Substitutions in a nanobody against a bacterial DUF721 protein

A lysine set between a glycine and a glutamate marked one side of the site on the target, a bacterial DUF721 domain-containing protein. The surface around it was mostly helical, with charged and aliphatic side chains close together.

Target sequence: MKNNDHKKNKPQPISGVIGKIMSSFGISKTYHGWMVVEKWSEIVGKELAQRSKAIRFEDGILYVAVTDDAWRQEISMKSDEIISQIHSYPFGRSTKQIRLLKH

Starting nanobody: QVQLQESGGGLVQAGGSLRLSCAASGGTLRNFTMAWFRQAPGKAREFAAGIRLSSGSTDYEDSVKGRFTISRDNAKNTMYLQMNSLKPEDTAVYYCAASVYIFISSLSDPENYNYWGKGTQVTVSS

The two are predicted to dock like this:
């Protein structure tokens, strides 16, 4: 559903208005990507979150900073599993790949 | 979403054996970590045994090492706890738990587990 007009035209229940705004093309993908960044620790658990930080999301790419080389290698080897875990959340389906940042 | 169901509890004499089962449904547990926790009356829930399904590696609470064995059957999506040489102090409600997280350094931390069964009673008489 593509809609060029994002302005409200009439009163609606709050849940319905929020859903329509979030489903607007482009806005939903940006919001969903940001939710993965915000909820990184919840999604991947405290162990991985202590050694990594999701820092931004752009164009289907989640950028994750990783503190040491051994952990970066481990995360890289399991990136498909991590993406699948991200996809278990409704807001995570827009994440297409993970890009690991060096330190 | 995953649902866990324990079975196999019951009353047994000291020195006896029981085998607990934990069947998972409602999702695949491909790379999950699973564990058994137990809770005696008036005590906090404590770790008994855990297994990483991805590697098969296991860990046990010191008081059960050598007596308990955790294992799995991937075809049946089921985890087991074989309990031998049971003692009265093993009396507790045993809970099956599963974690969605891929990276867990401690199997014994209950905060790492997202899904919990309802528990099965194990009673060991003197």
């Amino acid at each position: 559903m593509k809609n060029n007009d994002h302005k409200k035209n009439k009163p609606q229940p709050i849940s319905g208005v929020i859903g329509k705004i979030m489903s607007s093309f482009g806005i939903s993908k940006t919001y969903h990507g940001w939710m993965v960044v915000e909820k990184w620790s919840e999604i991947v658990g405290k162990e991985l979150a202590q050694r990594s930080k999701a820092i931004r999301f752009e164009d289907g790419i989640l950028y994750v900073a990783v503190t040491d080389d051994a952990w970066r290698q481990e995360i890289s080897m399991k990136s498909d599993e991590i993406i699948s875990q991200i996809h278990s959340y409704p807001f995570g389906r827009s994440t297409k790949q993970i890009r690991l940042l060096k330190h | 979403q995953v649902q866990l169901q324990e079975s196999g509890g019951g009353l047994v004499q000291a020195g006896g054996s029981l085998r607990l089962s934990c069947a998972a449904s409602g999702g695949t547990l491909r790379n999950f970590t699973m564990a058994w926790f137990r809770q005696a009356p008036g005590k906090a829930r404590e770790f008994a045994a855990g297994i990483r399904l991805s590697s098969g590696s296991t860990d046990y609470e010191d008081s059960v090492k050598g007596r308990f064995t955790i294992s799995r059957d991937n075809a049946k999506n089921t985890m087991y706890l074989q309990m031998n040489s049971l003692k009265p102090e093993d009396t507790a409600v045993y809970y099956c738990a599963a974690s969605v997280y891929i990276f867990i350094s401690s199997l014994s931390d209950p905060e790492n587990y997202n899904y919990w069964g309802k528990g099965t009673q194990v009673t060991v008489s003197s």

All structures and outcomes here were predicted by computation, and none was tested experimentally. Numbering is sequential along each chain and follows no antibody scheme. The binder residues discussed lay in CDR1 (28 to 32) and CDR3 (100 to 115), and all residues numbered 41 to 90 belong to the target. Each mutant was made from and compared with the working design, the best one up to that point.

1. L29I/F32R/F103Y changed two CDR1 residues without steady target contacts, along with Phe103, which lay against target Leu48, Trp71, Glu74, Ile75, Lys78 and Ile82. For this binder, the combination was predicted to hinder binding and was dropped. No reliable pose emerged, so the loss could not be traced to any one substitution.

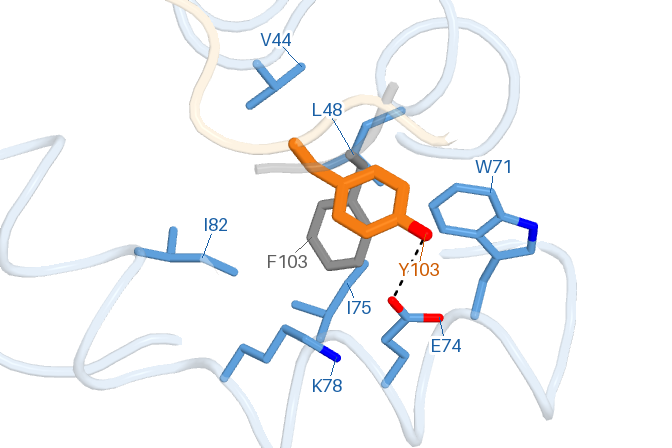
F103Y is shown near target Leu48, Trp71 and Ile82, with the old side chain gray, the new one orange and target residues blue. Throughout, dashed lines are the polar contacts of just the one model drawn; the text goes by what most predictions agree on, which may be fewer bonds.

2. Y101F/F103M replaced the same Phe103 ring and removed the hydroxyl of Tyr101, a residue that hydrogen-bonded to the target's Glu42 backbone and covered Ile43, Val44 and Gly45. The change hurt predicted binding, and the starting design stayed. The complex was too uncertain for contacts to explain why.

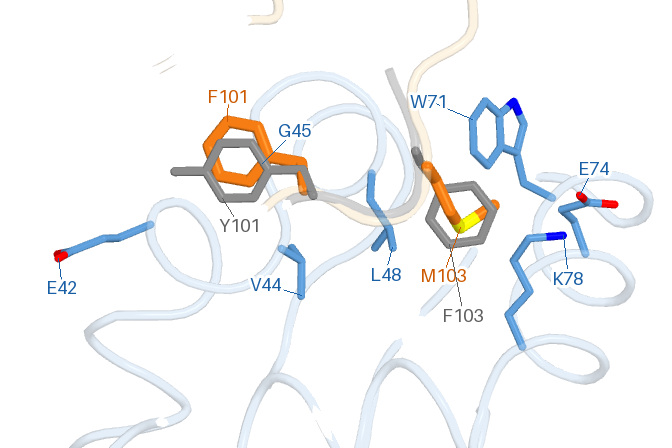
Y101F/F103M is shown with target Glu42, Val44, Leu48 and Trp71.

3. L29I/N31L altered Leu29, which had no steady partner, and Asn31, which rested on target Glu81. Carrying both, the binder formed a stronger modelled interaction and became the working design. Ile29 reached target Gln85 and Ser88, while Leu31 left Glu81 to binder Phe32, and Phe103 lost target Ile75. CDR1 may have settled into a better fit, though neither substitution was isolated.

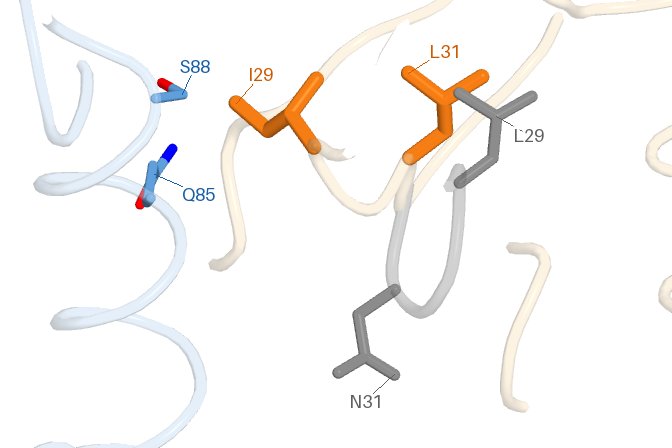
L29I/N31L is shown near target Gln85 and Ser88, with the old binder laid onto the new pose.

4. F32R/N112D replaced Phe32, now against target Glu81, and Asn112, which grazed target Glu47. Predicted affinity went up, and both were kept. Arg32 formed a salt bridge with Glu81, whereas Asp112 only brushed target Lys46, and binder Ser105 lost a backbone hydrogen bond to Glu47. A cation should suit a carboxylate better than a phenyl ring does, but the gain belonged to the pair.

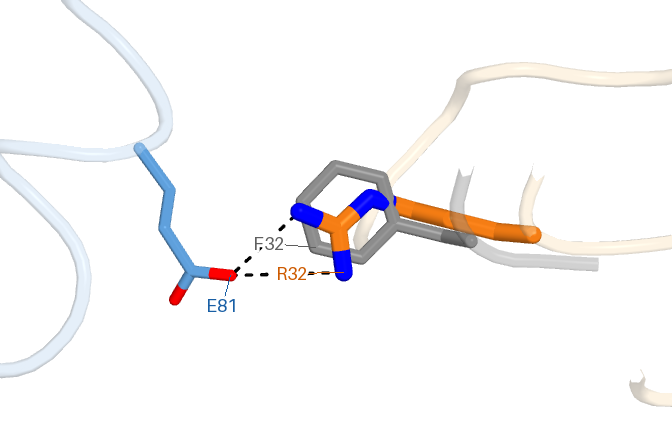
F32R is shown beside target Glu81.

5. Y101A removed the ring that covered target Glu42 through Gly45, along with its hydrogen bond to the Glu42 backbone. In this mutant the computed interaction was strengthened, and Ala101 was carried forward. Alanine hardly touched that stretch, but CDR1 gained contacts: Thr28 and Arg30 bonded to the target backbone at Ser88 and Ser84, respectively, and Ile29 met Tyr89. Arg30 gave up a salt bridge to target Glu81. The bulky tyrosine had perhaps kept the binder from seating well.

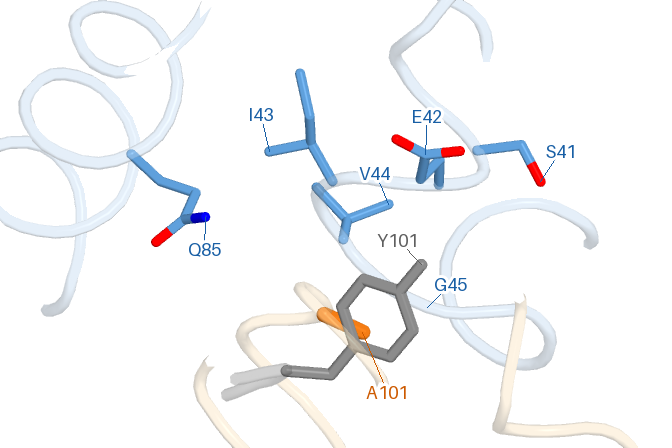
Y101A is shown with target Glu42, Ile43, Val44 and Gly45.

6. F103Y added a hydroxyl to the ring lying among target Val44, Leu48, Trp71, Glu74, Lys78 and Ile82. The predicted consequence was preserved binding, and the working design kept Phe103. Tyr103 retained the main-chain hydrogen bond to Val44 but lay against target Glu47 and Leu48. Binder Asp112 gained a salt bridge to target Lys46, and Val100 a backbone bond to Gln85, which may have offset the lost packing.

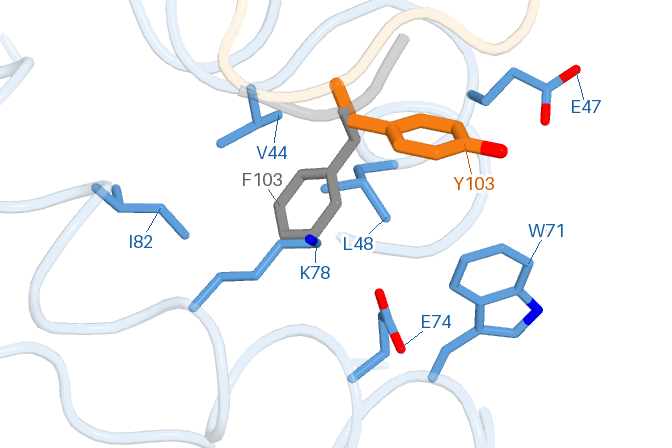
F103Y is shown among target Val44, Glu47, Leu48 and Trp71.

7. R30F/R32F replaced two arginines. Arg30 hydrogen-bonded to target Ser84 and, through its backbone, to Gln85 and Ser88, while Arg32 paired with Glu81 and bonded to Gln85. For this binder, the pair was predicted to hinder binding severely and was discarded. Both rings leaned on Gln85, but the salt bridge and most of those hydrogen bonds vanished, as did the bond from Phe103 to target Val44. This polar helix face probably needed donors and charge that phenyl rings lack.

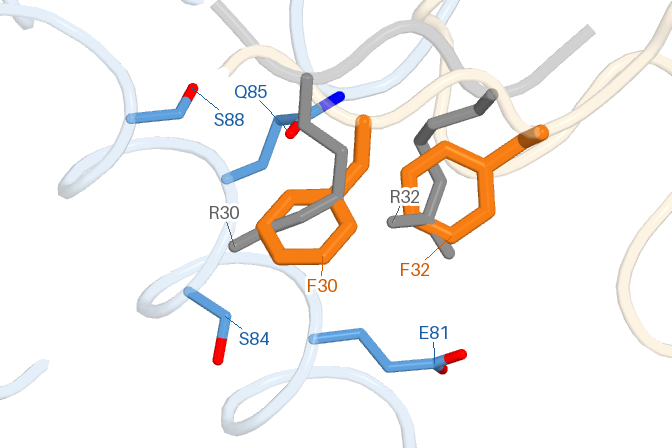
R30F/R32F is shown with target Glu81, Ser84, Gln85 and Ser88.

8. I29L/Y115D changed Ile29, which touched target Tyr89 and shared a main-chain bond with Ser88, and Tyr115, which hydrogen-bonded to target Glu42. The change hurt modelled binding and was not kept. Leu29 still met Tyr89, but CDR1 lost hydrogen bonds to Ser84, Gln85 and Ser88, and Asp115 found no steady partner. Either altered branching at 29 or an acid near Glu42 could have been responsible.

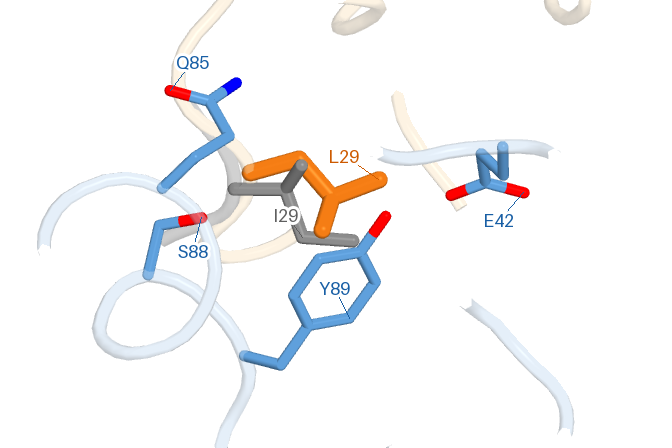
I29L is shown with target Gln85, Ser88 and Tyr89.

9. Y115A cut away the side chain bonded to target Glu42. Carrying it, the binder formed a predicted interaction that roughly matched that of the working design, which stayed unchanged. Ala115 made no lasting contact, and binder Val100 gained a backbone bond to target Gln85. The Glu42 hydrogen bond appeared dispensable.

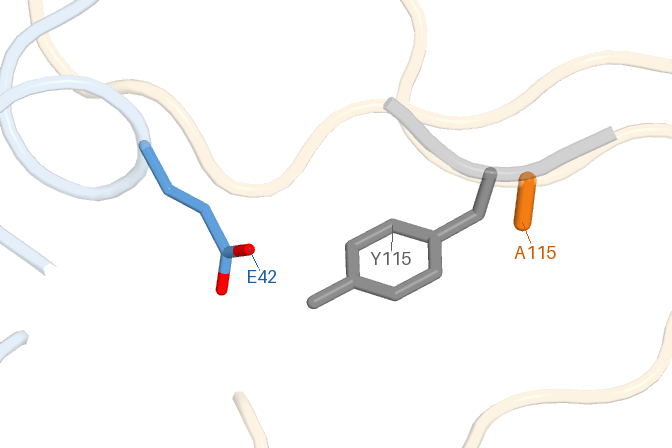
Y115A is shown near target Glu42.

10. F103Y/E111D/Y115F altered Phe103 in its patch around target Leu48 and Trp71, Glu111 in its salt bridge with target Lys46, and Tyr115 at target Glu42. Computed affinity rose, and all three entered the working design. Tyr103 again lay on Glu47 and Leu48, Phe115 had no steady contact, and Asp111 only skimmed Lys46 while Asp112 took over the bridge. Binder Val100 and Ile102 gained contacts with target Gln85 and Val44. F103Y alone had produced similar contacts without a gain, so they did not fully explain this result.

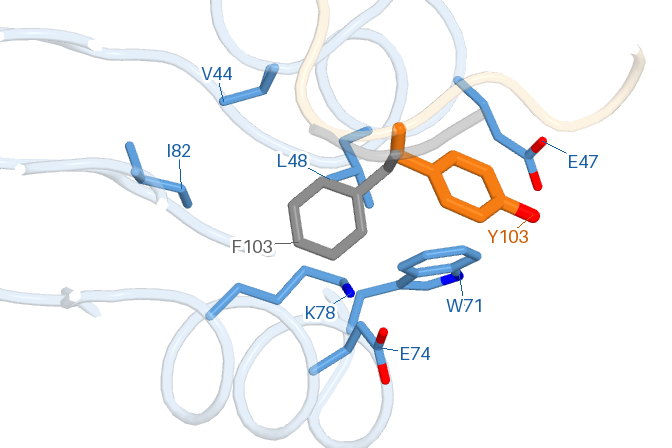
F103Y is shown with target Glu47, Leu48, Trp71 and Ile82.

11. A101G removed a methyl group that only brushed target Glu42 through Gly45. In this mutant the predicted interaction was weakened, so alanine stayed. The contacts were unchanged and offered no explanation. Glycine may have loosened the loop, whereas alanine could restrain it without the bulk of tyrosine.

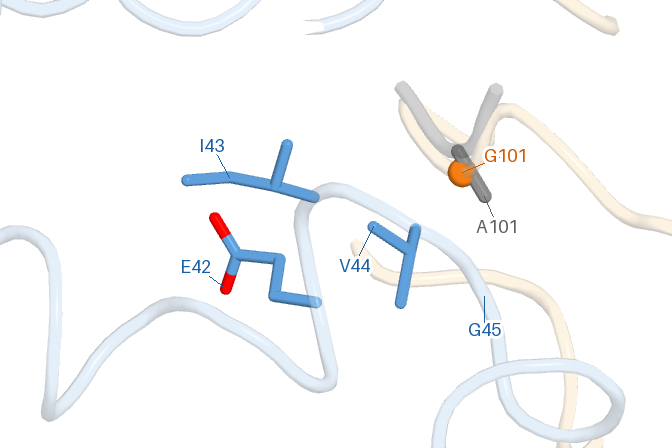
A101G is shown beside target Glu42, Ile43, Val44 and Gly45.

12. I102S replaced an isoleucine that sat against target Val44, Glu81, Ile82 and Gln85 and shared a main-chain hydrogen bond with Ile43. The consequence was greatly weakened binding in the model, and Ile102 was retained. The mutant could not be placed reliably. A small polar side chain presumably failed to fill the partly hydrophobic space between the two helical stretches.

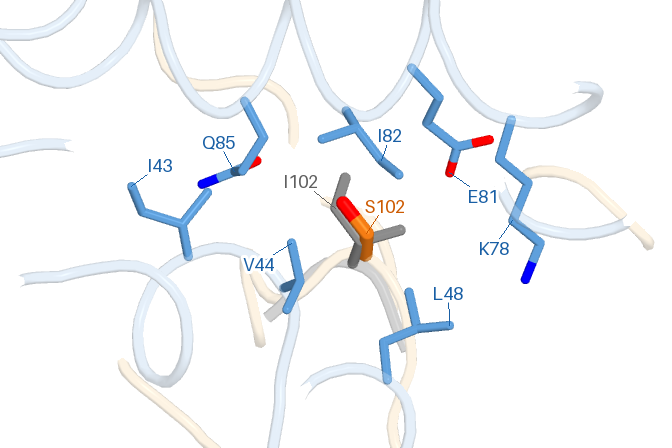
I102S is shown among target Ile43, Val44, Glu81, Ile82 and Gln85.

13. A101V/S105V enlarged Ala101, in light contact with target Glu42 through Gly45, and replaced Ser105, which hydrogen-bonded to target Glu47. For this binder, the two valines were predicted to hinder binding greatly and were dropped. Val101 pressed on Gly45, and Val105 touched Glu47 without a hydrogen bond. Crowding at 101, the missing hydroxyl at 105, or both could account for the loss.

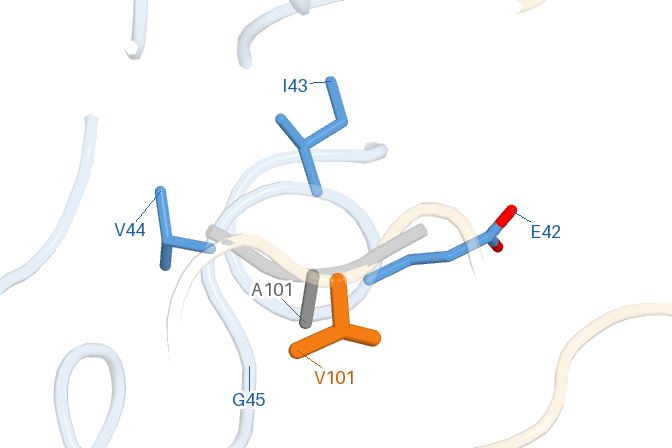
A101V is shown with target Glu42, Ile43, Val44 and Gly45.

14. D111E lengthened Asp111, which scarcely reached target Lys46. The change was neutral for predicted binding, and Asp111 remained. Glu111 recovered its salt bridge, but binder Asp112 already paired with that lysine, so a second bridge probably added little.

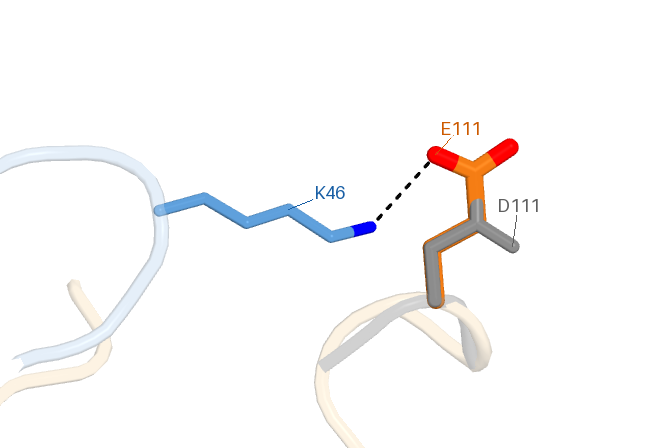
D111E is shown beside target Lys46.

15. I29F/I102L/S105G changed Ile29 at target Tyr89, Ile102 between target Val44 and Ile82, and Ser105 at target Glu47. Carrying these, the binder formed a far weaker computed interaction than the working design, and the mutant was set aside. No dependable pose was obtained. Added bulk, altered branching and a lost hydroxyl were all possible causes.

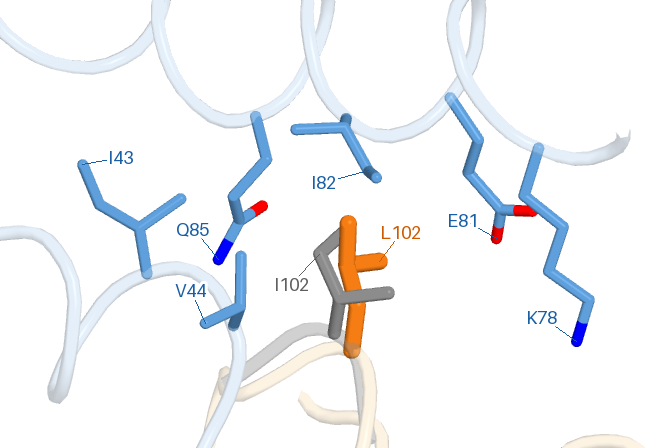
I102L is shown with target Val44, Glu81, Ile82 and Gln85.

16. T28D/I102L replaced Thr28, which bonded to the target's Ser88 backbone, and Ile102, which contacted target Val44, Glu81, Ile82 and Gln85. Predicted affinity fell sharply, and neither was kept. Leu102 held the main-chain bond to target Ile43 but lost Val44 and Gln85. Asp28 hardly reached Ser88, and binder Arg30 lost hydrogen bonds to Ser84, Gln85 and Ser88. Leucine may have had an unsuitable shape, although its effect could not be separated from that of the aspartate.

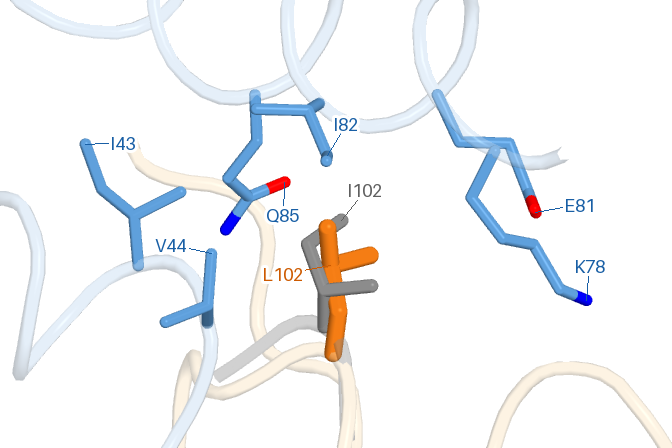
I102L is shown among target Ile43, Val44, Lys78 and Ile82.

17. R32F/I102P removed the arginine that engaged target Glu81 and Gln85 and the isoleucine whose backbone bonded to target Ile43. In this mutant the modelled interaction was much weakened, and the working design stood. There was no trustworthy pose to inspect. Proline lacks an amide hydrogen and phenylalanine lacks a charge, so both the backbone bond and the salt bridge were plausibly lost.

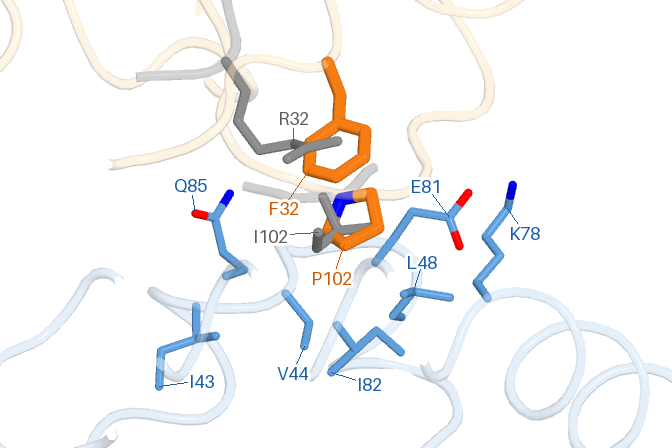
R32F/I102P is shown with target Ile43, Val44, Glu81 and Gln85.

18. I29L/Y103F restored two starting residues, replacing Ile29 on target Tyr89 and Tyr103 on target Glu47 and Leu48. The predicted consequence was weakened binding, and the reversions were dropped. Leu29 kept Tyr89 and Phe103 returned to the target's Trp71 patch. However, Arg30 lost its backbone bond to target Ser88, Ile102 its contact with Val44, and Asp112 its bridge to Lys46. Broader packing by one ring apparently did not repay losses across both loops.

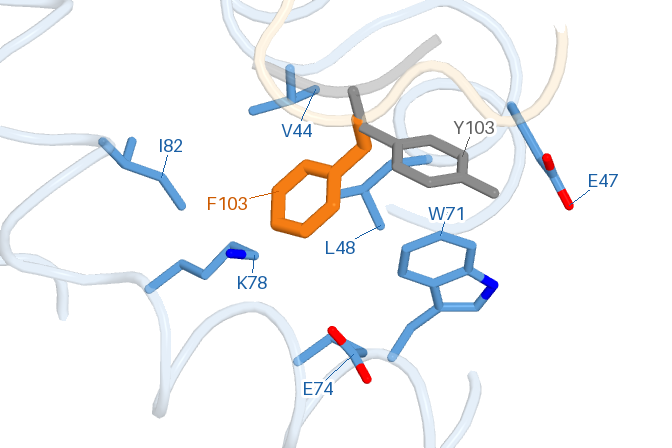
Y103F is shown among target Glu47, Leu48, Trp71 and Lys78.

19. D112Y put an aromatic ring in place of the aspartate that formed a salt bridge with target Lys46. For this binder, the substitution was predicted to hinder binding, so Asp112 stayed. Tyr112 lay against target Gly45 and Lys46, and binder Asp111 picked up the bridge. That exchange seemed insufficient, suggesting that a small acid suited position 112 better than a large ring.

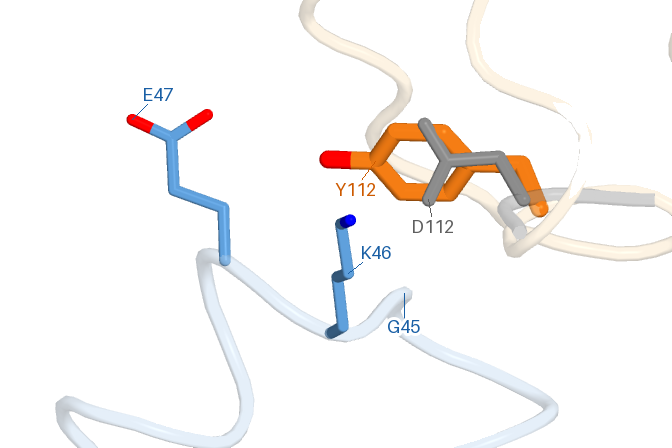
D112Y is shown with target Gly45, Lys46 and Glu47.

The best design overall was mutant 10, which carried L29I/N31L/F32R/Y101A/F103Y/E111D/N112D/Y115F and was predicted to bind far better than the starting nanobody, with a confidently modelled interface.

Final sequence: QVQLQESGGGLVQAGGSLRLSCAASGGTIRLRTMAWFRQAPGKAREFAAGIRLSSGSTDYEDSVKGRFTISRDNAKNTMYLQMNSLKPEDTAVYYCAASVAIYISSLSDPDDYNFWGKGTQVTVSS

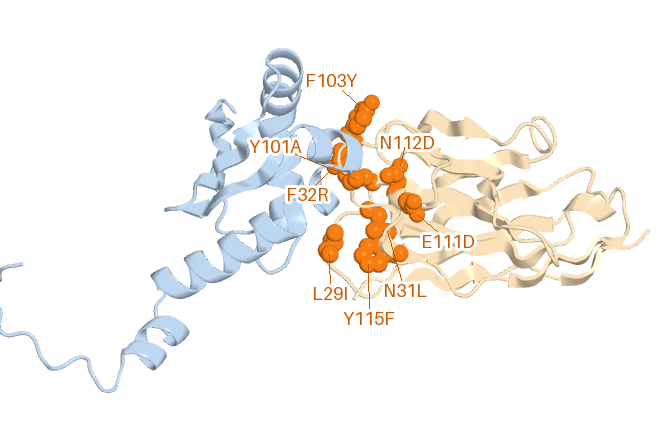
The whole final complex is shown with the target pale blue, the binder pale orange and the side chains that differ from the start as orange spheres.

The predictions favored a binder that joined the target's two helical stretches through CDR3. Ile102 filled the space between target Val44 and Ile82, while the backbones of residues 102 and 103 bonded to Ile43 and Val44. Position 101 did better with alanine than with tyrosine or glycine. Position 103 accepted phenylalanine or tyrosine, with tyrosine ahead only in combination. Nearby, Ser105 offered a hydroxyl to target Glu47, and Asp109 and Asp112 supplied acids for Lys46. A further salt bridge from 111 or a hydrogen bond from 115 added little.

In CDR1, the predictions favored hydrogen-bonding partners for the target's polar helix face: Arg32 for Glu81 and Gln85, Arg30 for Ser84 and Gln85, and Thr28 for the Ser88 backbone, with Ile29 resting on Tyr89. Single substitutions argued against serine at 102, glycine at 101 and tyrosine at 112. On the less direct evidence of combined substitutions, the predictions also disfavored phenylalanine in place of the arginines, aspartate at 28, leucine at 29, valine at 101, leucine or proline at 102, and loss of the hydroxyl at 105.